# Shaping an antibody around a target tryptophan

A tryptophan in a loop, flanked by a leucine and near a highly charged helix, marks this site on a bacterial polymerase beta nucleotidyltransferase domain-containing protein. The binder is an antibody Fv. All structures and binding effects here are computed, and none is measured.

Target sequence: MERIYEEIAKIGRRNRVQKIVLFGSRARNTNHEKSDIDIAVYGCDDFEQFQHEVEEQTWTLLQYDIIDMEQDGISEELKQEIKKDGVILYEKI

Starting design: VH: QVQLQESGPGLVKPSETLSLTCTVSGYTITPDYMWNWIRQPFGKGLEWMGYITYDGRTKFNPSLKNRVTISRDTSKNQFSLKLSSVTAADTAVYYCARYEPDTEIFYWGQGTTVTVSS VL: DIQMTQSPSSLSASVGDRVTITCRASQDIGNYLNWYQQKPGKAPKLLIYYASTLESGVPSRFSGSGSGTDYTFTISSLQPEDIATYFCQQYFTLPLTFGGGTKLEIK

Predicted structure:
């Protein structure tokens, strides 16, 4: 898992995103080995490019649930989950 | 003792489709592995071509420009490669290989030589 | 794509010599690099993974080092059975890419 998170962080850096946060069962350590990788991305100008790079370039059989936190309609429940359980994978200095 | 064996024609004419099969023994094709094709042109380095999973998901090397198809037949413990529109540049030794994500180890087949010639 | 530049392309050395082979990645690969040995007519055999960790059963004369973009493979004392071609391979990101190989001969 550590390699995959490093790979995601590098993709975030080259796409100049502000922050990437792991959430969901993997962030809570309640996941199974085949659980999806749930990530929230902040400050991403080209979300489609970021999503494409994460989904097509990472060396894993696991699937992603990638949330653009700049879009409208993000639920308060999701925001509170990320605040409570989120694990930062990448943050711009 | 996983074993992978490549089979198929050793000679293919230009513009035709190269077709190979990898037969897996000692293991069943399972959802925990990636089943790869990797080739080695003579005198050159290895090139990863793509993989298939048990549930049929694929990824391919973009350098192959959609010429690659990988499929599986789980009832026969086989997965297969098709490479369309071949040229002399596709002459290589072709390997199938299992990748296990938990250990990060490839288990290689024996390799089969395919020559593309008129 | 991450380009792996391997040097030298061929090398001739005597039994007992120290042999060094290098790979340079076109970008940082975080130590996710394998070294393989390939004998004529055989598939590659993994020797070293994660840049420096010996695979089980591999003799201790083989070693790997490096980080970031620059990686080194060493045979501390060359043996006759080490005649082979050696490859590096990055597994940080897709597509997986390999070095061009180093053909090692004993003179």
């Amino acid at each position: 898992m550590e390699r995959i998170y490093e790979e995601i962080a590098k993709i975030g850096r080259r796409n100049r995103v502000q922050k990437i946060v792991l959430f969901g069962s993997r962030a809570r350590n309640t996941n199974h080995e085949k659980s999806d990788i749930d990530i929230a991305v902040y400050g991403c100008d080209d979300f489609e490019q970021f999503q494409h790079e994460v989904e097509e370039q990472t060396w894993t059989l696991l699937q992603y649930d990638i949330i653009d936190m700049e879009q409208d309609g993000i639920s308060e429940e999701l925001k509170q989950e990320i605040k409570k359980d989120g694990v930062i994978l990448y943050e711009k200095i | 003792q996983v074993q992978l064996q490549e089979s198929g024609p050793g000679l293919v004419k230009p513009s035709e489709t190269l077709s190979l099969t990898c037969t897996v023994s000692g293991y069943t094709i399972t959802p925990d592995y990636m089943w790869n094709w990797i080739r080695q042109p003579f005198g050159k380095g290895l090139e990863w071509m793509g993989y298939i999973t048990y549930d049929g998901r694929t990824k391919f090397n973009p350098s192959l420009k959609n010429r690659v198809t990988i499929s599986r037949d789980t009832s026969k413990n086989q997965f297969s490669l098709k490479l369309s529109s071949v040229t002399a540049a596709d002459t290589a030794v072709y390997y199938c290989a299992r990748y296990e994500p938990d250990t990060e180890i490839f288990y290689w087949g024996q390799g089969t030589t395919v020559t593309v010639s008129s | 794509d991450i380009q792996m530049t391997q040097s030298p392309s061929s090398l001739s050395a005597s039994v007992g010599d120290r042999v060094t082979i290098t790979c340079r990645a076109s970008q940082d690969i975080g130590n996710y690099l394998n070294w393989y040995q390939q004998k004529p007519g055989k598939a590659p055999k993994l020797l070293i993974y994660y840049a420096s960790t010996l695979e089980s059963g591999v003799p201790s004369r083989f070693s790997g080092s490096g980080s970031g973009t620059d990686y080194t493979f060493t045979i501390s004392s060359l043996q006759p059975e080490d005649i082979a071609t050696y490859f590096c391979q990055q597994y940080f990101t897709l597509p997986l890419t390999f070095g061009g190989g180093t053909k090692l001969e004993i003179k």

Numbering runs sequentially along each chain. Antibody residues are marked heavy or light, and unmarked residues are the target's. Each trial is compared with the current lead, the best design so far.

## Trial 1

Q: Heavy Met34, in CDR-H1, rests against Trp59, Thr60 and Leu61. Does mutating heavy methionine 34 to alanine weaken predicted binding?

A: No, it improves, and this becomes the lead. Alanine touches only Leu61, which heavy Tyr51 now also reaches. The smaller side chain may let the target loop settle closer.

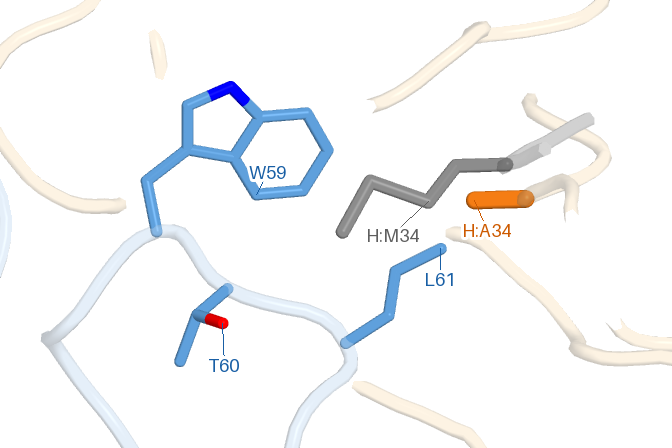
Heavy methionine 34 to alanine near Trp59, Thr60 and Leu61, with the old side chain gray, the new one orange and the target blue. These views use one predicted model apiece and draw its polar contacts as dashes; only those that persist from model to model count as bonds in the text.

## Trial 2

Q: Light Tyr32, in CDR-L1, lies against Arg3 and Glu6, hydrogen-bonding to Glu6 and the Arg3 backbone. Is light tyrosine 32 to glutamate predicted to be enhancing, neutral or detrimental?

A: Strongly detrimental, so the lead stays. The model cannot place this variant reliably. Glutamate might suit Arg3, but it removes the ring and probably repels Glu6.

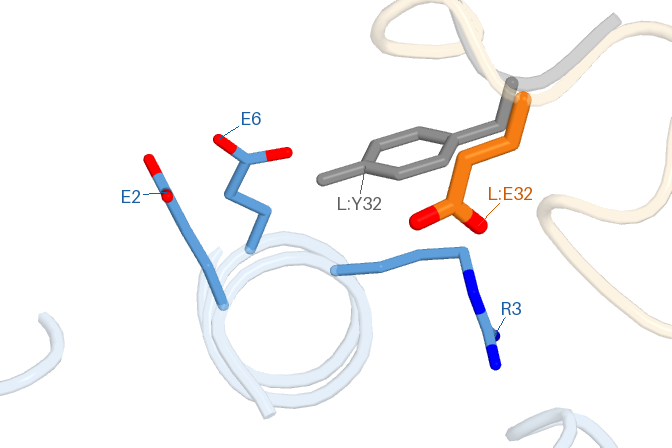
Light tyrosine 32 to glutamate, overlaid on the lead's pose near Glu2, Arg3 and Glu6.

## Trial 3

Q: Light Thr93, in CDR-L3, hydrogen-bonds to Glu7 and the Gln57 backbone. True or false: light threonine 93 to serine strengthens predicted binding.

A: False; it is essentially unchanged, and the lead stays. Serine touches Glu7 without either bond, and light Tyr32 loses its bond to Glu6. These bonds appear to add little.

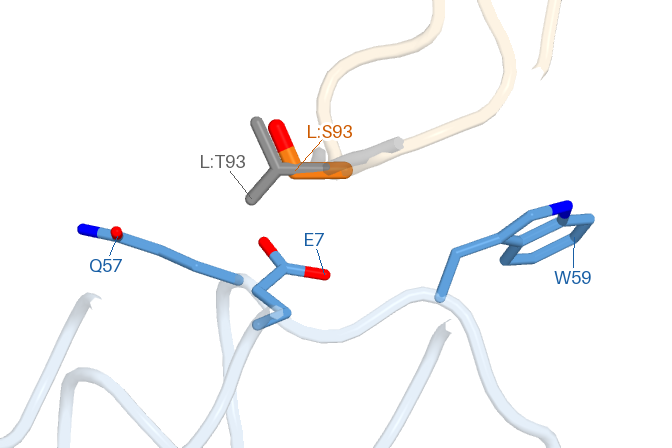
Light threonine 93 to serine beside Glu7, Gln57 and Trp59.

## Trial 4

Q: Heavy Arg57, in CDR-H2, hydrogen-bonds to the Leu61 backbone and leans on Gln63. Does heavy arginine 57 to lysine make a less effective binder in the model?

A: Yes, and it is dropped. Lysine keeps the charge but finds no lasting contact. Arginine's reach and flat hydrogen-bonding head probably matter more than charge alone.

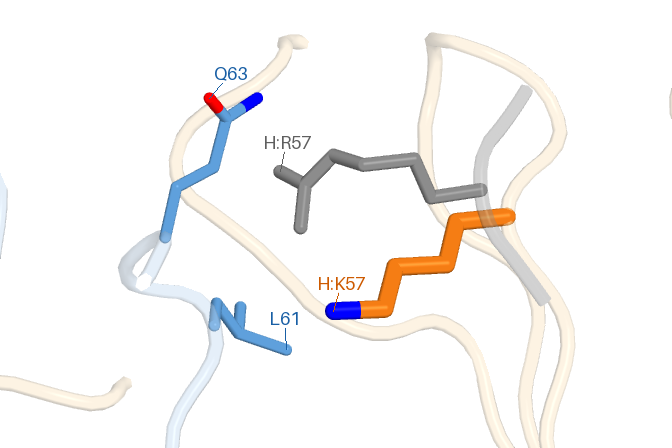
Heavy arginine 57 to lysine near Leu61 and Gln63.

## Trial 5

Q: Heavy Tyr51 sits against Trp59 and Leu61, light Gln27 has no stable contact, and light Thr93 bonds to Glu7 and Gln57. How would you classify the predicted effect of heavy tyrosine 51 to phenylalanine, light glutamine 27 to threonine and light threonine 93 to serine together?

A: Enhancing; all three carry forward. Phenylalanine keeps both contacts, threonine hydrogen-bonds to Lys10, and serine only grazes the target. Since serine was neutral alone, the gain probably comes from one or both of the others.

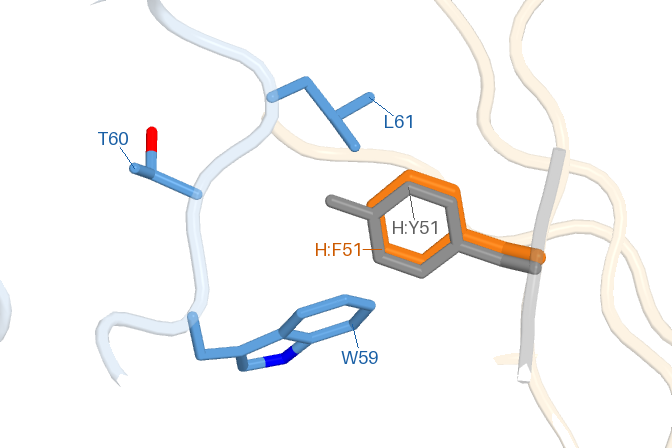
Heavy tyrosine 51 to phenylalanine beside Trp59, Thr60 and Leu61.

## Trial 6

Q: Heavy Asp102 sits near the like-charged Glu33, while heavy Thr28, light Ile29 and light Thr53 have no regular contacts. True or false: combining heavy threonine 28 to serine, heavy aspartate 102 to glutamate, light isoleucine 29 to methionine and light threonine 53 to serine strengthens predicted binding.

A: True, and all four join the lead. The serines stay clear of the target, methionine brushes Lys10, and glutamate remains near Glu33. Heavy Lys59 loses a bond to the Thr58 backbone. These contacts do not explain the gain.

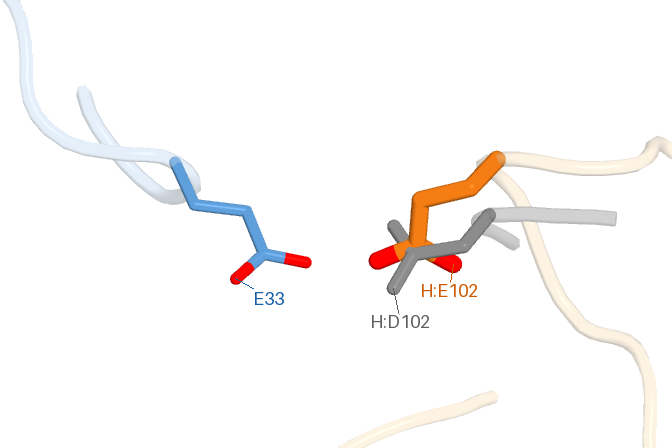
Heavy aspartate 102 to glutamate near Glu33.

## Trial 7

Q: Heavy Lys59 hydrogen-bonds to the Glu55 backbone, and the backbone of light Asp28 bonds to Lys10. Do heavy lysine 59 to isoleucine and light aspartate 28 to tryptophan reduce predicted binding?

A: Yes, greatly, and neither is kept. Isoleucine merely skims Glu55 and Glu56. Tryptophan retains the backbone bond and meets Glu6, while light Ser93 gains contact with Glu7. Each mutation removes a charge that complements its surroundings, so either could be responsible.

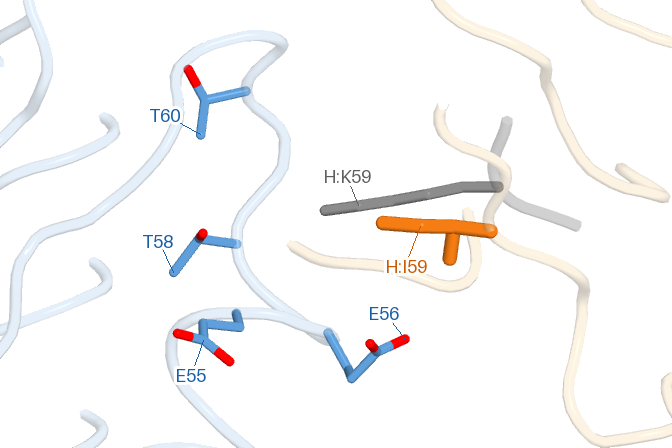
Heavy lysine 59 to isoleucine near Glu55, Glu56, Thr58 and Thr60.

## Trial 8

Q: In CDR-H3, heavy Tyr99 presses on Trp59 and hydrogen-bonds to it, while heavy Glu100 has no persistent contact. Is heavy tyrosine 99 to alanine with heavy glutamate 100 to aspartate enhancing, neutral or detrimental for modelled affinity?

A: Enhancing, giving a new lead. Alanine still touches Trp59, and aspartate stays off the target. Heavy Ala34 shifts from Leu61 to Trp59, and heavy Pro101 gains Trp59 contact and a backbone bond to Arg3. Removing the ring may seat Trp59 better, though neither mutation is tested alone.

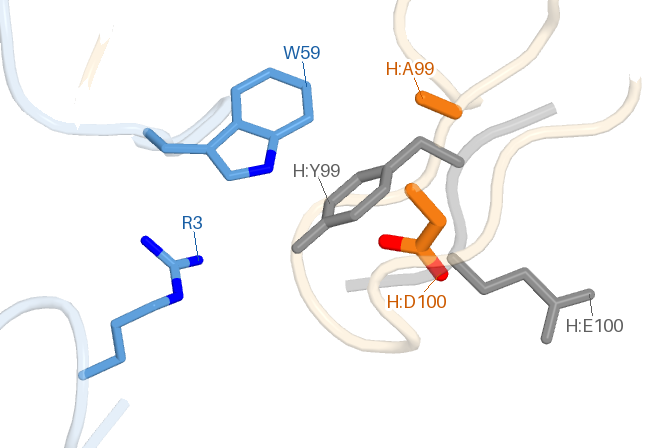
Heavy tyrosine 99 to alanine and heavy glutamate 100 to aspartate, with Arg3 and Trp59.

## Trial 9

Q: Light Phe92 covers Glu6, Glu7 and Lys10 on the helix, and heavy Glu102 now lacks a consistent contact. True or false: heavy glutamate 102 to methionine with light phenylalanine 92 to tryptophan improves predicted binding.

A: False; it gets much weaker, and both are discarded. Methionine reaches Met1 and tryptophan adds Arg3, but light Thr27 loses packing against Lys10, as does light Tyr32 against Glu6. The larger ring may crowd its neighbors, though methionine could share the blame.

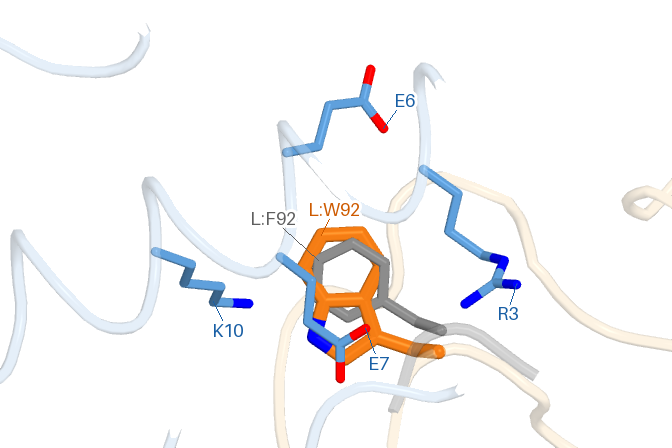
Light phenylalanine 92 to tryptophan beside Arg3, Glu6, Glu7 and Lys10.

## Trial 10

Q: Heavy Glu104, in CDR-H3, forms a salt bridge with Arg3. Does heavy glutamate 104 to aspartate lower predicted affinity?

A: No, it raises it, and this becomes the lead. Aspartate trades the salt bridge for a hydrogen bond to Trp59, and heavy Thr53 meets Leu61. The shorter acid may be well placed to accept a bond from the indole NH, a role heavy Tyr99 may have filled earlier.

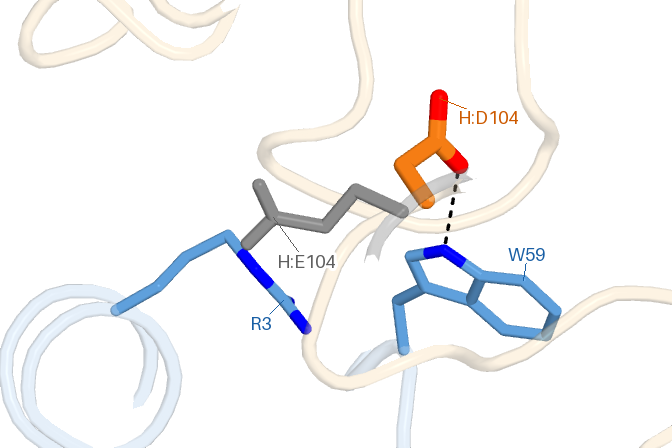
Heavy glutamate 104 to aspartate with Arg3 and Trp59.

## Trial 11

Q: Light Tyr91, in CDR-L3, lies against Arg3. Is light tyrosine 91 to glutamine expected to enhance binding, leave it alone or harm it?

A: Harm it, so the lead stays. Light Gln91 and light Phe92 gain backbone bonds to Arg3, but heavy Asp104 loses its Trp59 bond, heavy Thr53 leaves Leu61, and light Thr27 stops packing against Lys10. The ring probably supports Arg3 and steadies the wider interface.

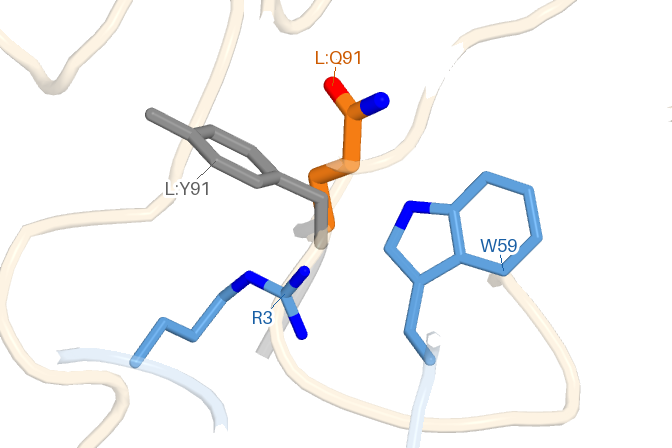
Light tyrosine 91 to glutamine near Arg3 and Trp59.

## Trial 12

Q: Heavy Tyr33 grazes Leu61, heavy Lys59 bonds to the Glu55 backbone, heavy Asp104 bonds to Trp59, and light Gly30 brushes Glu6. True or false: predicted binding improves with heavy tyrosine 33 to threonine, heavy lysine 59 to aspartate, heavy aspartate 104 to methionine and light glycine 30 to glutamine.

A: False; it falls sharply, and none is kept. No dependable pose emerges. An acid near Glu55 and Glu56 and the loss of Trp59's bonding partner are plausible causes, but the four effects cannot be separated.

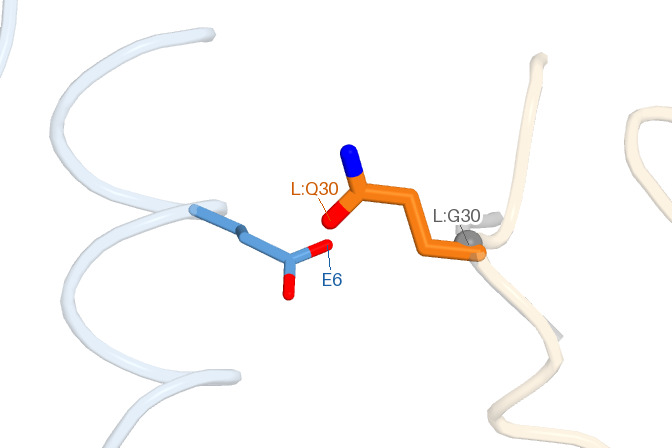
Light glycine 30 to glutamine, overlaid on the lead's pose near Glu6.

## Trial 13

Q: Light Thr27 touches and hydrogen-bonds to Lys10. Does light threonine 27 to glutamate weaken modelled binding?

A: No, it is about equally effective, and the lead keeps threonine. Glutamate forms a salt bridge with Lys10, which may be worth no more than the contacts it replaces because water competes for both charges.

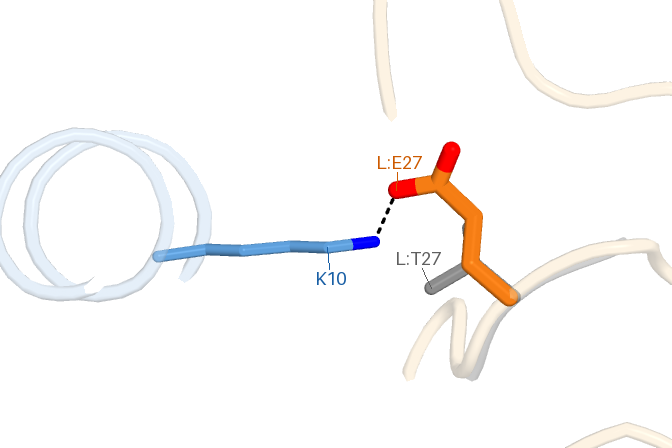
Light threonine 27 to glutamate beside Lys10.

## Trial 14

Q: Heavy Asp55 skims Gln63, heavy Arg57 holds the Leu61 backbone and touches Gln63, heavy Lys59 bonds to Glu55, and heavy Asp100 has no stable contact. Classify the predicted effect of these heavy-chain mutations together: aspartate 55 to serine, arginine 57 to lysine, lysine 59 to arginine and aspartate 100 to glutamate.

A: Strongly detrimental; the lead stays. Heavy Arg59 keeps the Glu55 bond and adds a salt bridge with Glu56, but heavy Lys57 only brushes the target. Serine and glutamate make no lasting contact. Lys34 gains a salt bridge with heavy Asp32 while losing heavy Pro31 and heavy Tyr54. Losing heavy Arg57 probably contributes, as in trial 4, but may not explain the whole drop.

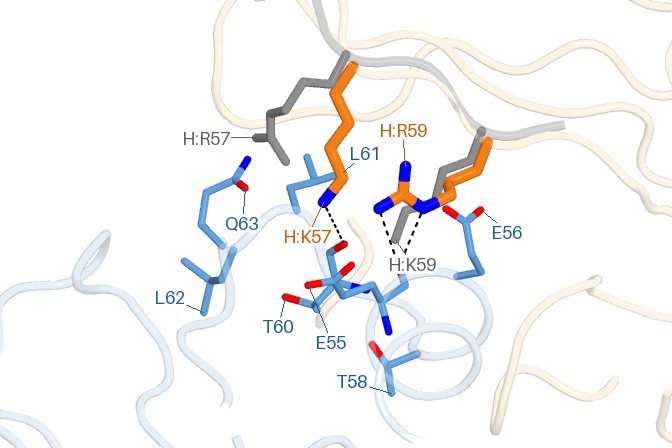
Heavy lysine 59 to arginine and heavy arginine 57 to lysine near Glu55, Glu56, Leu61 and Gln63.

## Trial 15

Q: Heavy Arg57 still bonds to the Leu61 backbone and rests on Gln63. True or false: heavy arginine 57 to methionine strengthens predicted binding.

A: False; it gets weaker, and arginine stays. Methionine touches Leu61 and light Ser93 meets Glu7, but the backbone bond and Gln63 contact disappear. As with lysine, a long side chain alone seems insufficient.

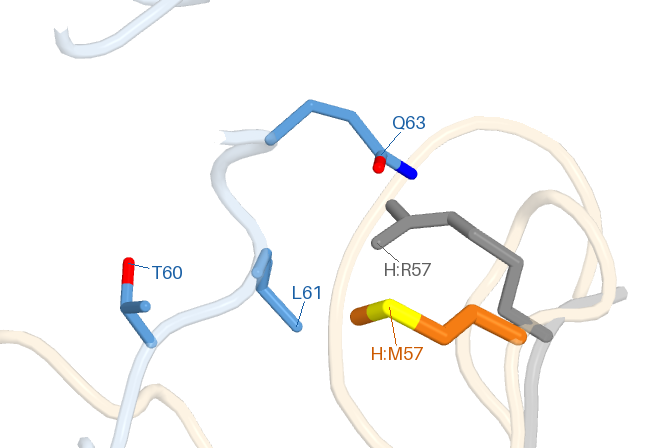
Heavy arginine 57 to methionine near Thr60, Leu61 and Gln63.

## The resulting design

The best design is the lead from trial 10, combining the mutations of trials 1, 5, 6, 8 and 10. It is predicted to bind far better than the start, with a confidently modelled interface.

Final design: VH: QVQLQESGPGLVKPSETLSLTCTVSGYSITPDYAWNWIRQPFGKGLEWMGFITYDGRTKFNPSLKNRVTISRDTSKNQFSLKLSSVTAADTAVYYCARADPETDIFYWGQGTTVTVSS VL: DIQMTQSPSSLSASVGDRVTITCRASTDMGNYLNWYQQKPGKAPKLLIYYASSLESGVPSRFSGSGSGTDYTFTISSLQPEDIATYFCQQYFSLPLTFGGGTKLEIK

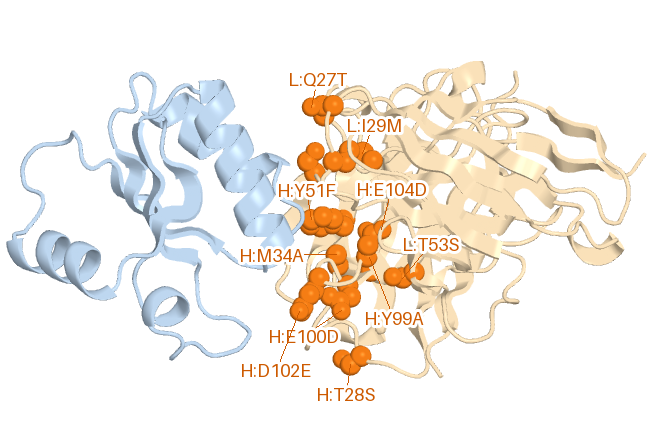
The final complex, with the target pale blue, the binder pale orange and the mutated side chains as orange spheres.

## What this target wants

Around Trp59, the predictions favor a roomy, mostly nonpolar pocket. Small side chains at heavy 34 and, less certainly, heavy 99 line it alongside heavy Phe51, heavy Pro101, light Leu94 and light Leu96. A short acid at heavy 104 supplies a hydrogen bond.

Beside that pocket, they favor arginine at heavy 57 for the Leu61 backbone. Heavy Lys59 bonds to the Glu55 backbone, and every variant replacing it is predicted to bind much worse, though always with other mutations present.

Along the helix from Arg3 to Lys10, they favor aromatic rings: light Tyr32, light Tyr91 and probably light Phe92. Light 27 accepts threonine or glutamate, and light 93 threonine or serine.

The predictions argue against crowding Trp59, swapping the light-chain tyrosines at 32 and 91 for glutamate and glutamine, or replacing heavy Arg57. They also caution against chasing salt bridges or extra contacts at the expense of overall fit.